# Minibinder design against a single-stranded DNA-binding protein from Pseudomonadota

Target sequence: MQKNVFIGNLARAVAVTGTGDRAVARFTLIANEYAGKDKETGKTRERSVAIQFTAFRSKAEAIAKNAMRGDQLIVDYRVENNEYEKAGEIVYGYNFILEDFVFGAPGKEKREQFSRAG

Starting binder sequence: DIAKYYKRAMRIARKFQRLLIRLLRKLLRKLADSDDDDDDEDRYQREKRLVLKLLKANHRFYDAYQYFYIKYQ

Here is the predicted structure of the unmutated complex.
């Protein structure tokens, strides 16, 4: 059983390929991750993590249409094995498959867009 | 006048969103720090799911308020 949530900011604009049931979008979220506590100082340690997610269908289209660089996304996802051939060798990797998402805080670019509109 | 109502509603929804994200980060930290205690993990997972549902609902309200704010401005 996988219980996966990631909270991060969109690294760049999202392009969608295909439409409707064939729509696919790959996008990268960047987060500072909790890395424990320093017992001597009490300070929280953080590490920067970047994960590329794959979204399908209506969720792919919604992200590509509505998300801008820097926007925060909160995603539920699953990890799948991804074996593929590159230059005659088998590469054993992973895909991070979007199951659901919600928008978080708007990024600077989106806030500036809204300010001009209103 | 109507536009001011929707702008205020958007501000309130954004404040609530920030609160919910802070709570979600706290819940995720508790899950990362805890030993695998079945009762505590199950409770935190249920709370996480509820917060995610609230975030989704709140975003739909924010989108609706924004649409009407622009329309009636």
């Amino acid at each position: 059983m996988q219980k996966n949530v990631f909270i991060g900011n969109l690294a760049r604009a999202v392009a969608v390929t295909g439409t409707g049931d064939r729509a696919v979008a790959r996008f990268t979220l960047i987060a500072n991750e909790y890395a424990g506590k320093d017992k001597e100082t009490g300070k929280t340690r953080e590490r920067s993590v970047a994960i590329q997610f794959t979204a399908f269908r209506s969720k792919a289209e919604a992200i590509a249409k509505n998300a801008m660089r820097g926007d925060q996304l909160i995603v539920d996802y699953r990890v799948e094995n991804n074996e593929y051939e590159k230059a005659g060798e088998i590469v054993y990797g992973y895909n991070f498959i979007l199951e659901d998402f919600v928008f978080g805080a708007p990024g600077k670019e989106k806030r500036e867009q809204f300010s001009r509109a209103g | 006048d109507i536009a001011k109502y929707y702008k205020r509603a958007m501000r309130i929804a954004r404040k609530f969103q920030r609160l919910l994200i802070r709570l979600l980060r706290k819940l995720l930290r508790k899950l990362a720090d805890s030993d695998d205690d079945d009762d505590d993990e199950d409770r935190y997972q249920r709370e996480k799911r509820l917060v995610l549902k609230l975030l989704k609902a709140n975003h739909r309200f924010y989108d609706a308020y924004q649409y009407f704010y622009i329309k009636y401005q």

All structures and effects described here are predictions from a model, and none has been checked by experiment.

## Charged and polar positions on both helices

The first variant carried R11E, at a position in the binder's first helix that made no steady contact with the target. Predicted binding was improved, and this variant became the parent. E11 also stayed clear of the target, so the contacts did not explain the gain.

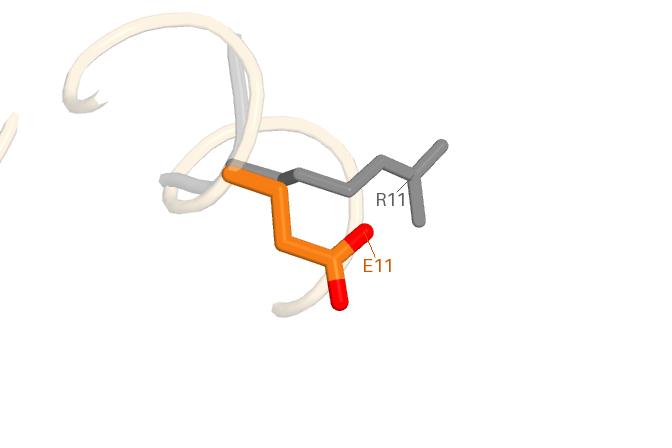
R11E is shown with the old side chain in gray and the new one in orange; target residues, blue in the close-ups, are too distant to appear here. Throughout, dashed lines are the polar contacts of just the one model drawn; the description keeps to bonds found in a majority of the models.

K56E reversed a charge in the second helix, where the lysine formed a salt bridge with target D100 and lay against target V102. It was strongly disfavored by the calculation, and K56 was kept. No reliable binding pose emerged, probably because a carboxylate beside D100 turned attraction into repulsion.

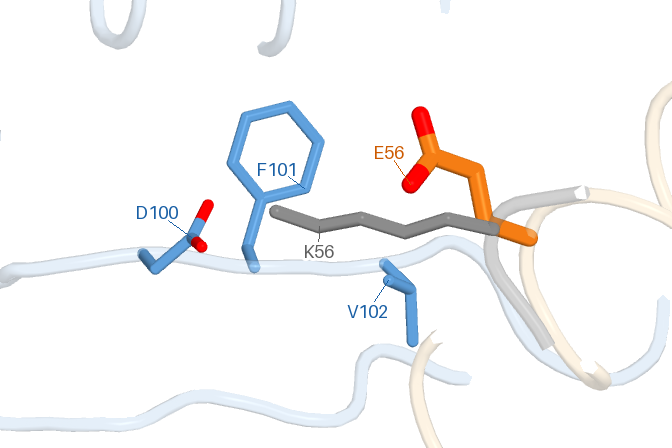
K56E is shown with target D100, F101 and V102.

In the parent for R14T/Q17A/K71A, R14 rested on target P106, Q17 hydrogen-bonded to the backbone of target F103 and G104, and K71 had no lasting contact. The combination was expected to enhance affinity and became the parent. T14 touched target P106 and R111, A17 met target A105, and A71 remained free.

The pose also shifted. Binder I21 reached target Q72, binder L52 reached target V102, and binder R18 came near the like charge of target R111. Binder Q45 left target K3, and the K56 salt bridge disappeared, suggesting that it was dispensable in this pose. Smaller side chains may have let the helix settle closer, although no single substitution could be credited.

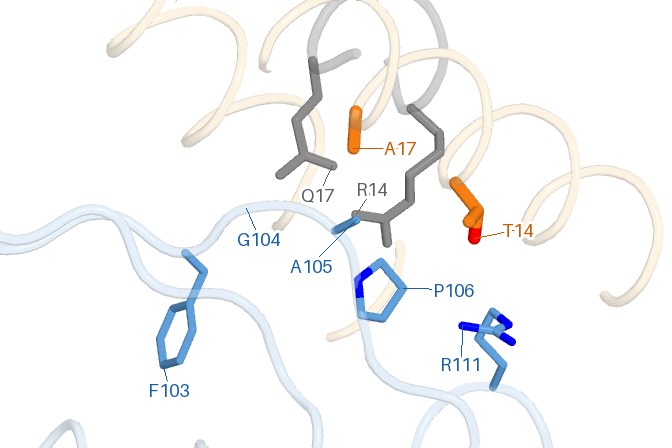
R14T and Q17A are shown with target F103, G104, A105, P106 and R111.

E41W replaced a second-helix glutamate that formed a salt bridge with target K3. Predicted binding was reduced, so the parent stood. The tryptophan still lay against K3, but this contact apparently did not make up for the lost charge pairing.

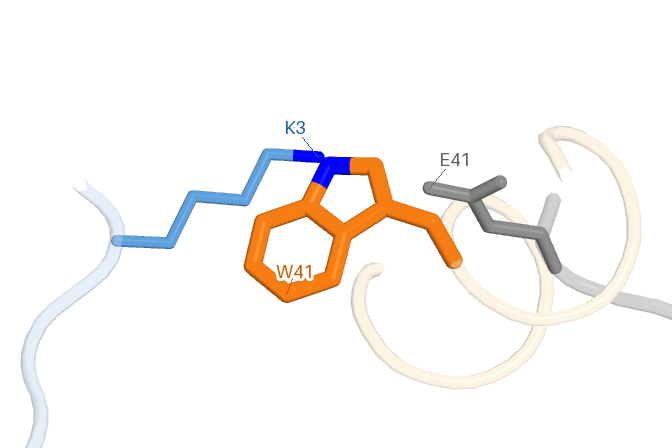
E41W is shown with target K3.

D42A/Q66M changed two more second-helix residues: D42, with no steady contact, and Q66, which leaned on target F114. The pair was predicted to be highly deleterious and was dropped. The model could not place the binder with confidence. Losing the glutamine's hydrogen-bonding amide or an indirect effect of D42 could have been responsible.

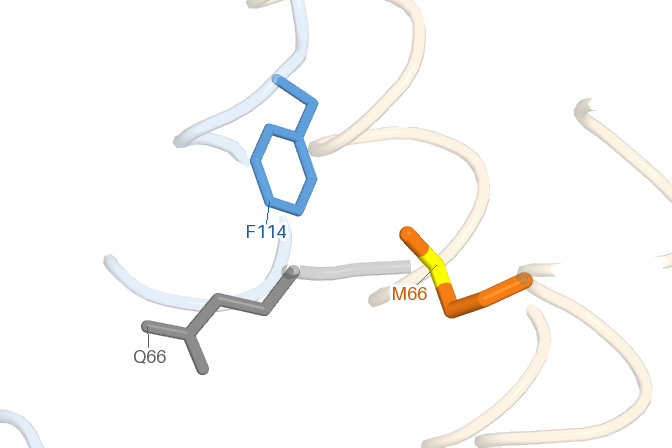
Q66M is shown with target F114, with the variant laid onto the parent's pose.

## The strand surface around target I7 and I74

I21Q/R25Q altered the first helix where I21 contacted target Q72 and I74 and R25 lay across target I7. This variant was predicted to weaken binding greatly and was not retained. Q21 touched I7 and Q72 but no longer I74, while Q25 only grazed I7. Polar amides were probably poor covers for these two isoleucines.

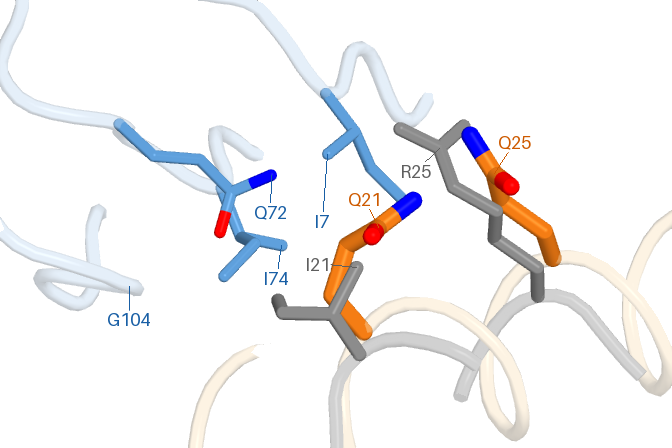
I21Q and R25Q are shown with target I7, Q72, I74 and G104.

R18Q/I21M changed the same isoleucine, along with the arginine near target R111. Predicted binding was essentially unchanged, and the parent remained. M21 spread over target I7, Q72, I74 and G104, and Q18 just brushed target A105. A flexible nonpolar side chain seemed acceptable at position 21, but wider contact and removal of the like charge brought no net benefit.

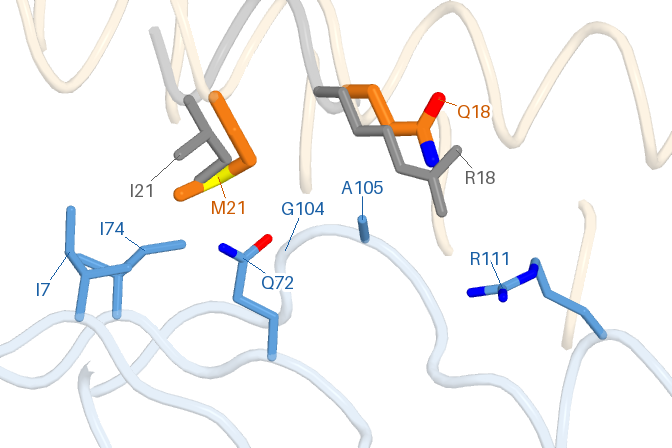
R18Q and I21M are shown with target I7, Q72, I74, G104, A105 and R111.

R25Y/L55Q/Y65L spanned both helices. R25 rested on target I7, L55 lightly touched target I74, V102, F103 and G104, and Y65 lay against target F114. The variant was expected to reduce affinity sharply and was set aside. It had no dependable pose to inspect. Placing a polar glutamine over the largely nonpolar strand surface was one plausible cause, but the three substitutions could not be separated.

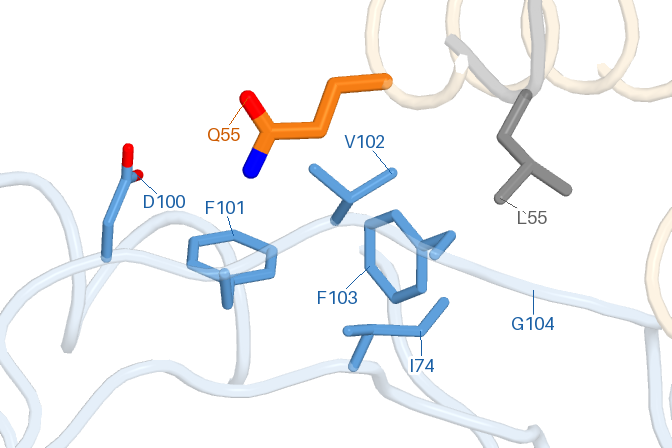
L55Q is shown with target I74 and D100 through G104, with the variant laid onto the parent's pose.

R25M changed only the arginine lying on target I7. The calculation disfavored it, and R25 stayed. Methionine preserved the I7 contact, so packing did not account for the loss. The arginine's charge or reach may have mattered, which would also fit the variants containing glutamine or tyrosine here.

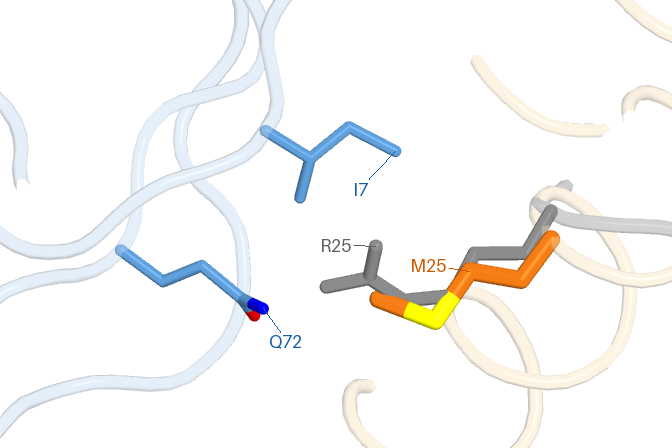
R25M is shown with target I7 and Q72.

L28N/L52Y/Y69L replaced residues that touched target V5, V102 and A117, respectively. Together they were predicted to be neutral and were not carried forward. N28 kept only a faint contact with V5, Y52 moved onto target I74, and L69 met target F114. Binder D63 also gained a salt bridge with target K110, and binder Q66 a hydrogen bond to the backbone of that lysine. Gains and losses may have cancelled.

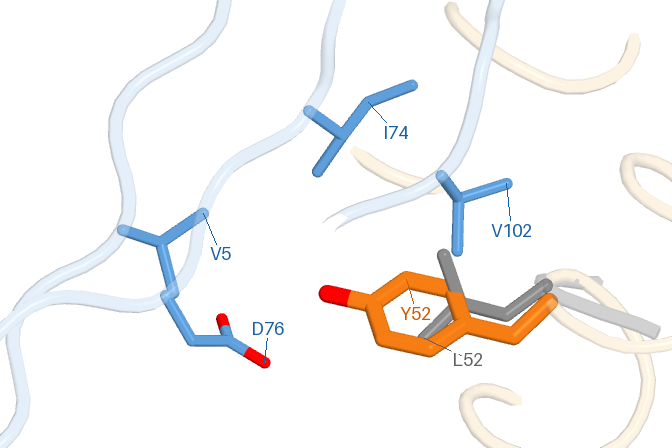
L52Y is shown with target V5, I74, D76 and V102.

## The segment from target P106 to F114

Y62F removed the hydroxyl from a second-helix tyrosine that sat on target P106. Predicted binding stayed about the same, and the tyrosine was kept. F62 still covered P106, suggesting that the ring supplied the useful contact in this parent.

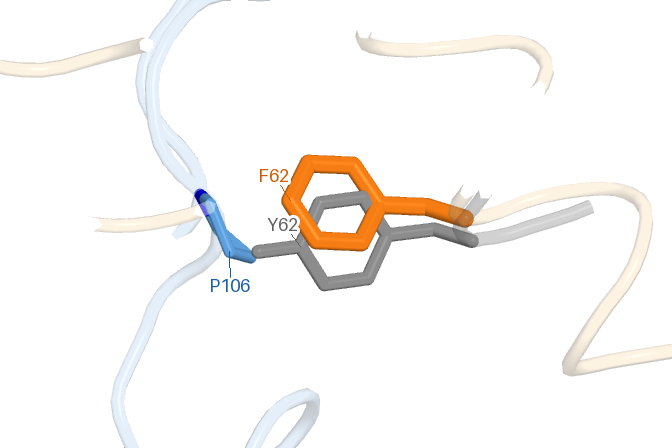
Y62F is shown with target P106.

R18Y/I21M/Y69F involved the arginine near target R111, the isoleucine on target Q72 and I74, and the tyrosine on target A117. The calculation neither favored nor disfavored it, so the parent was unchanged. Y18 hydrogen-bonded to R111 and lay against target A105, M21 again made its broader contacts, and F69 stayed on A117. Exchanging a like-charge pair for a hydrogen bond looked attractive, yet in this combination it gave no predicted advantage.

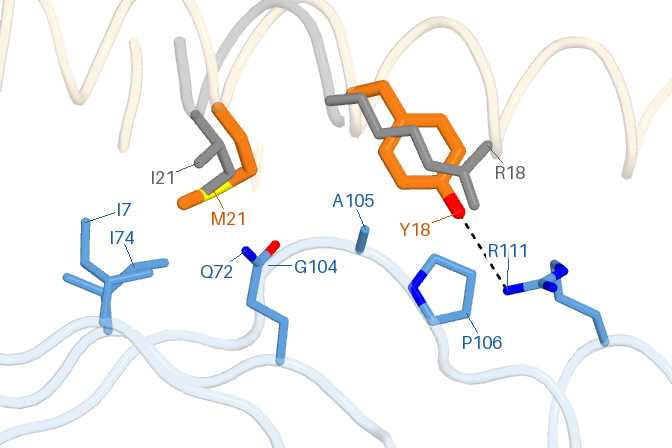
R18Y and I21M are shown with target I7, Q72, I74, G104, A105, P106 and R111.

M10L replaced a first-helix methionine that contacted target F114. It was predicted to strengthen binding markedly and became the parent. L10 touched the same phenylalanine, and binder Y62 gained a contact with target K110. The branched, less flexible leucine may have helped seat this target segment against both helices, although the small change in contacts only partly explained so large an effect.

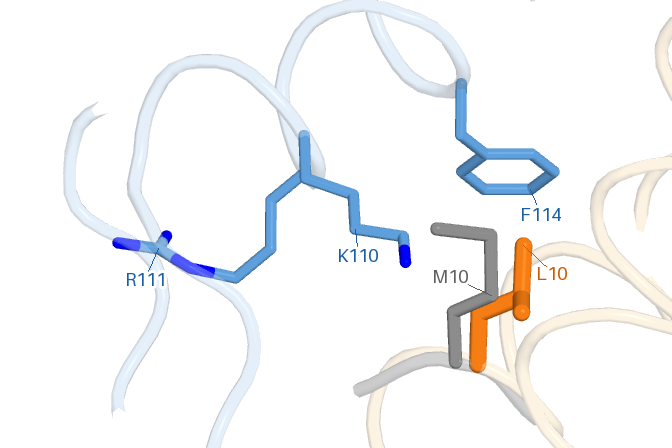
M10L is shown with target K110, R111 and F114.

## The binder's loop and second helix

D36E/F61A changed a loop residue and a second-helix residue, neither in steady contact with the target. The pair was predicted to be beneficial and was adopted as the parent. Both positions remained out of contact, but binder I70 now met target F114. An indirect adjustment of the binder seemed likely, and either substitution could have caused it.

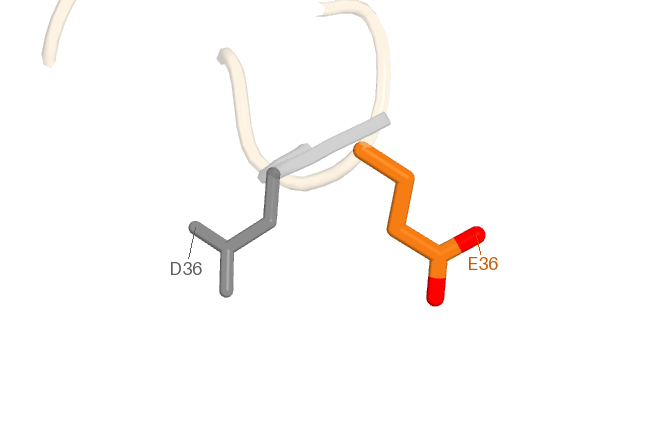
D36E is shown, with no target residue near enough to be drawn.

Q45E added a negative charge at a second-helix position that had lost its contact with target K3 in the earlier shift. Predicted binding was largely unchanged, and Q45 was retained. The glutamate found no steady partner either, which probably explained the lack of effect.

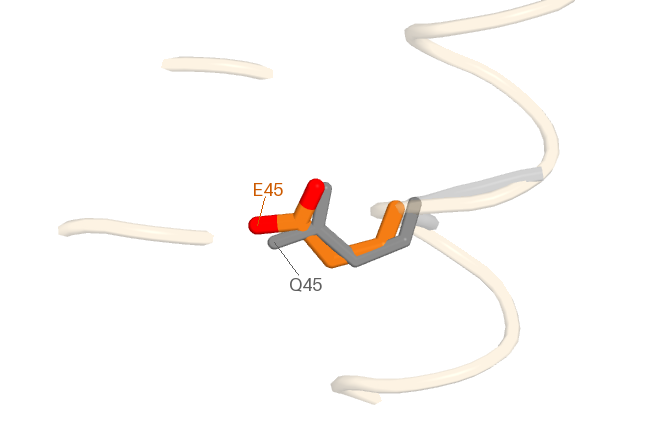
Q45E is shown, with no target residue within drawing range.

Y62L replaced the tyrosine that by now touched both target P106 and K110. A large reduction in affinity was expected, and the parent was kept. L62 held on to P106 alone. The salt bridge from binder D63 to K110, the hydrogen bond from binder Q66 to the K110 backbone and the contact of binder I70 with target F114, all present in this parent, were lost. Since phenylalanine had been tolerated earlier, a broad aromatic ring probably supported this group of interactions.

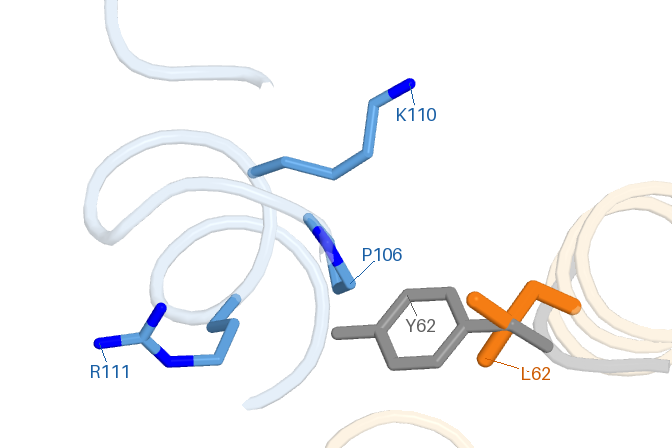
Y62L is shown with target P106, K110 and R111.

## The interface as a whole

The best design carried M10L/R11E/R14T/Q17A/D36E/F61A/K71A. It was predicted to bind far more strongly than the starting binder, and its interface was modelled with confidence.

Final binder sequence: DIAKYYKRALEIATKFARLLIRLLRKLLRKLADSDEDDDDEDRYQREKRLVLKLLKANHRAYDAYQYFYIAYQ

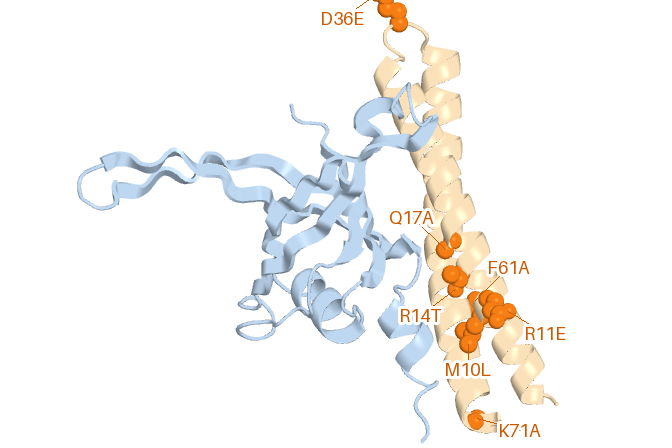
The final complex is shown with the target in pale blue, the binder in pale orange and the side chains that differ from the start as orange spheres.

On the target's strands, the predictions favored nonpolar cover for V5, I7, I74 and V102, supplied by binder I21, L24, L28 and L52. Binder K56 also lay on V102, and H59 on target F103. Position 21 accepted methionine in combination, while arginine was preferred at position 25. The small T14 and A17, favored as part of one variant, fitted against target A105, P106 and R111.

Along target P106 to F114, the predictions favored an aromatic ring at binder position 62, in an arrangement where D63 paired with target K110, Q66 hydrogen-bonded to target Q113 and the K110 backbone, and Q66 and I70 covered F114. Leucine was strongly preferred to methionine at position 10, although it was not among the steady contacts of the final model.

The changes to avoid, according to the calculations, were a negative charge at binder position 56, leucine at 62, methionine at 25 and tryptophan at 41. Glutamine at 21, 25 or 55 and methionine at 66 also warranted caution, though each appeared only in disfavored combinations.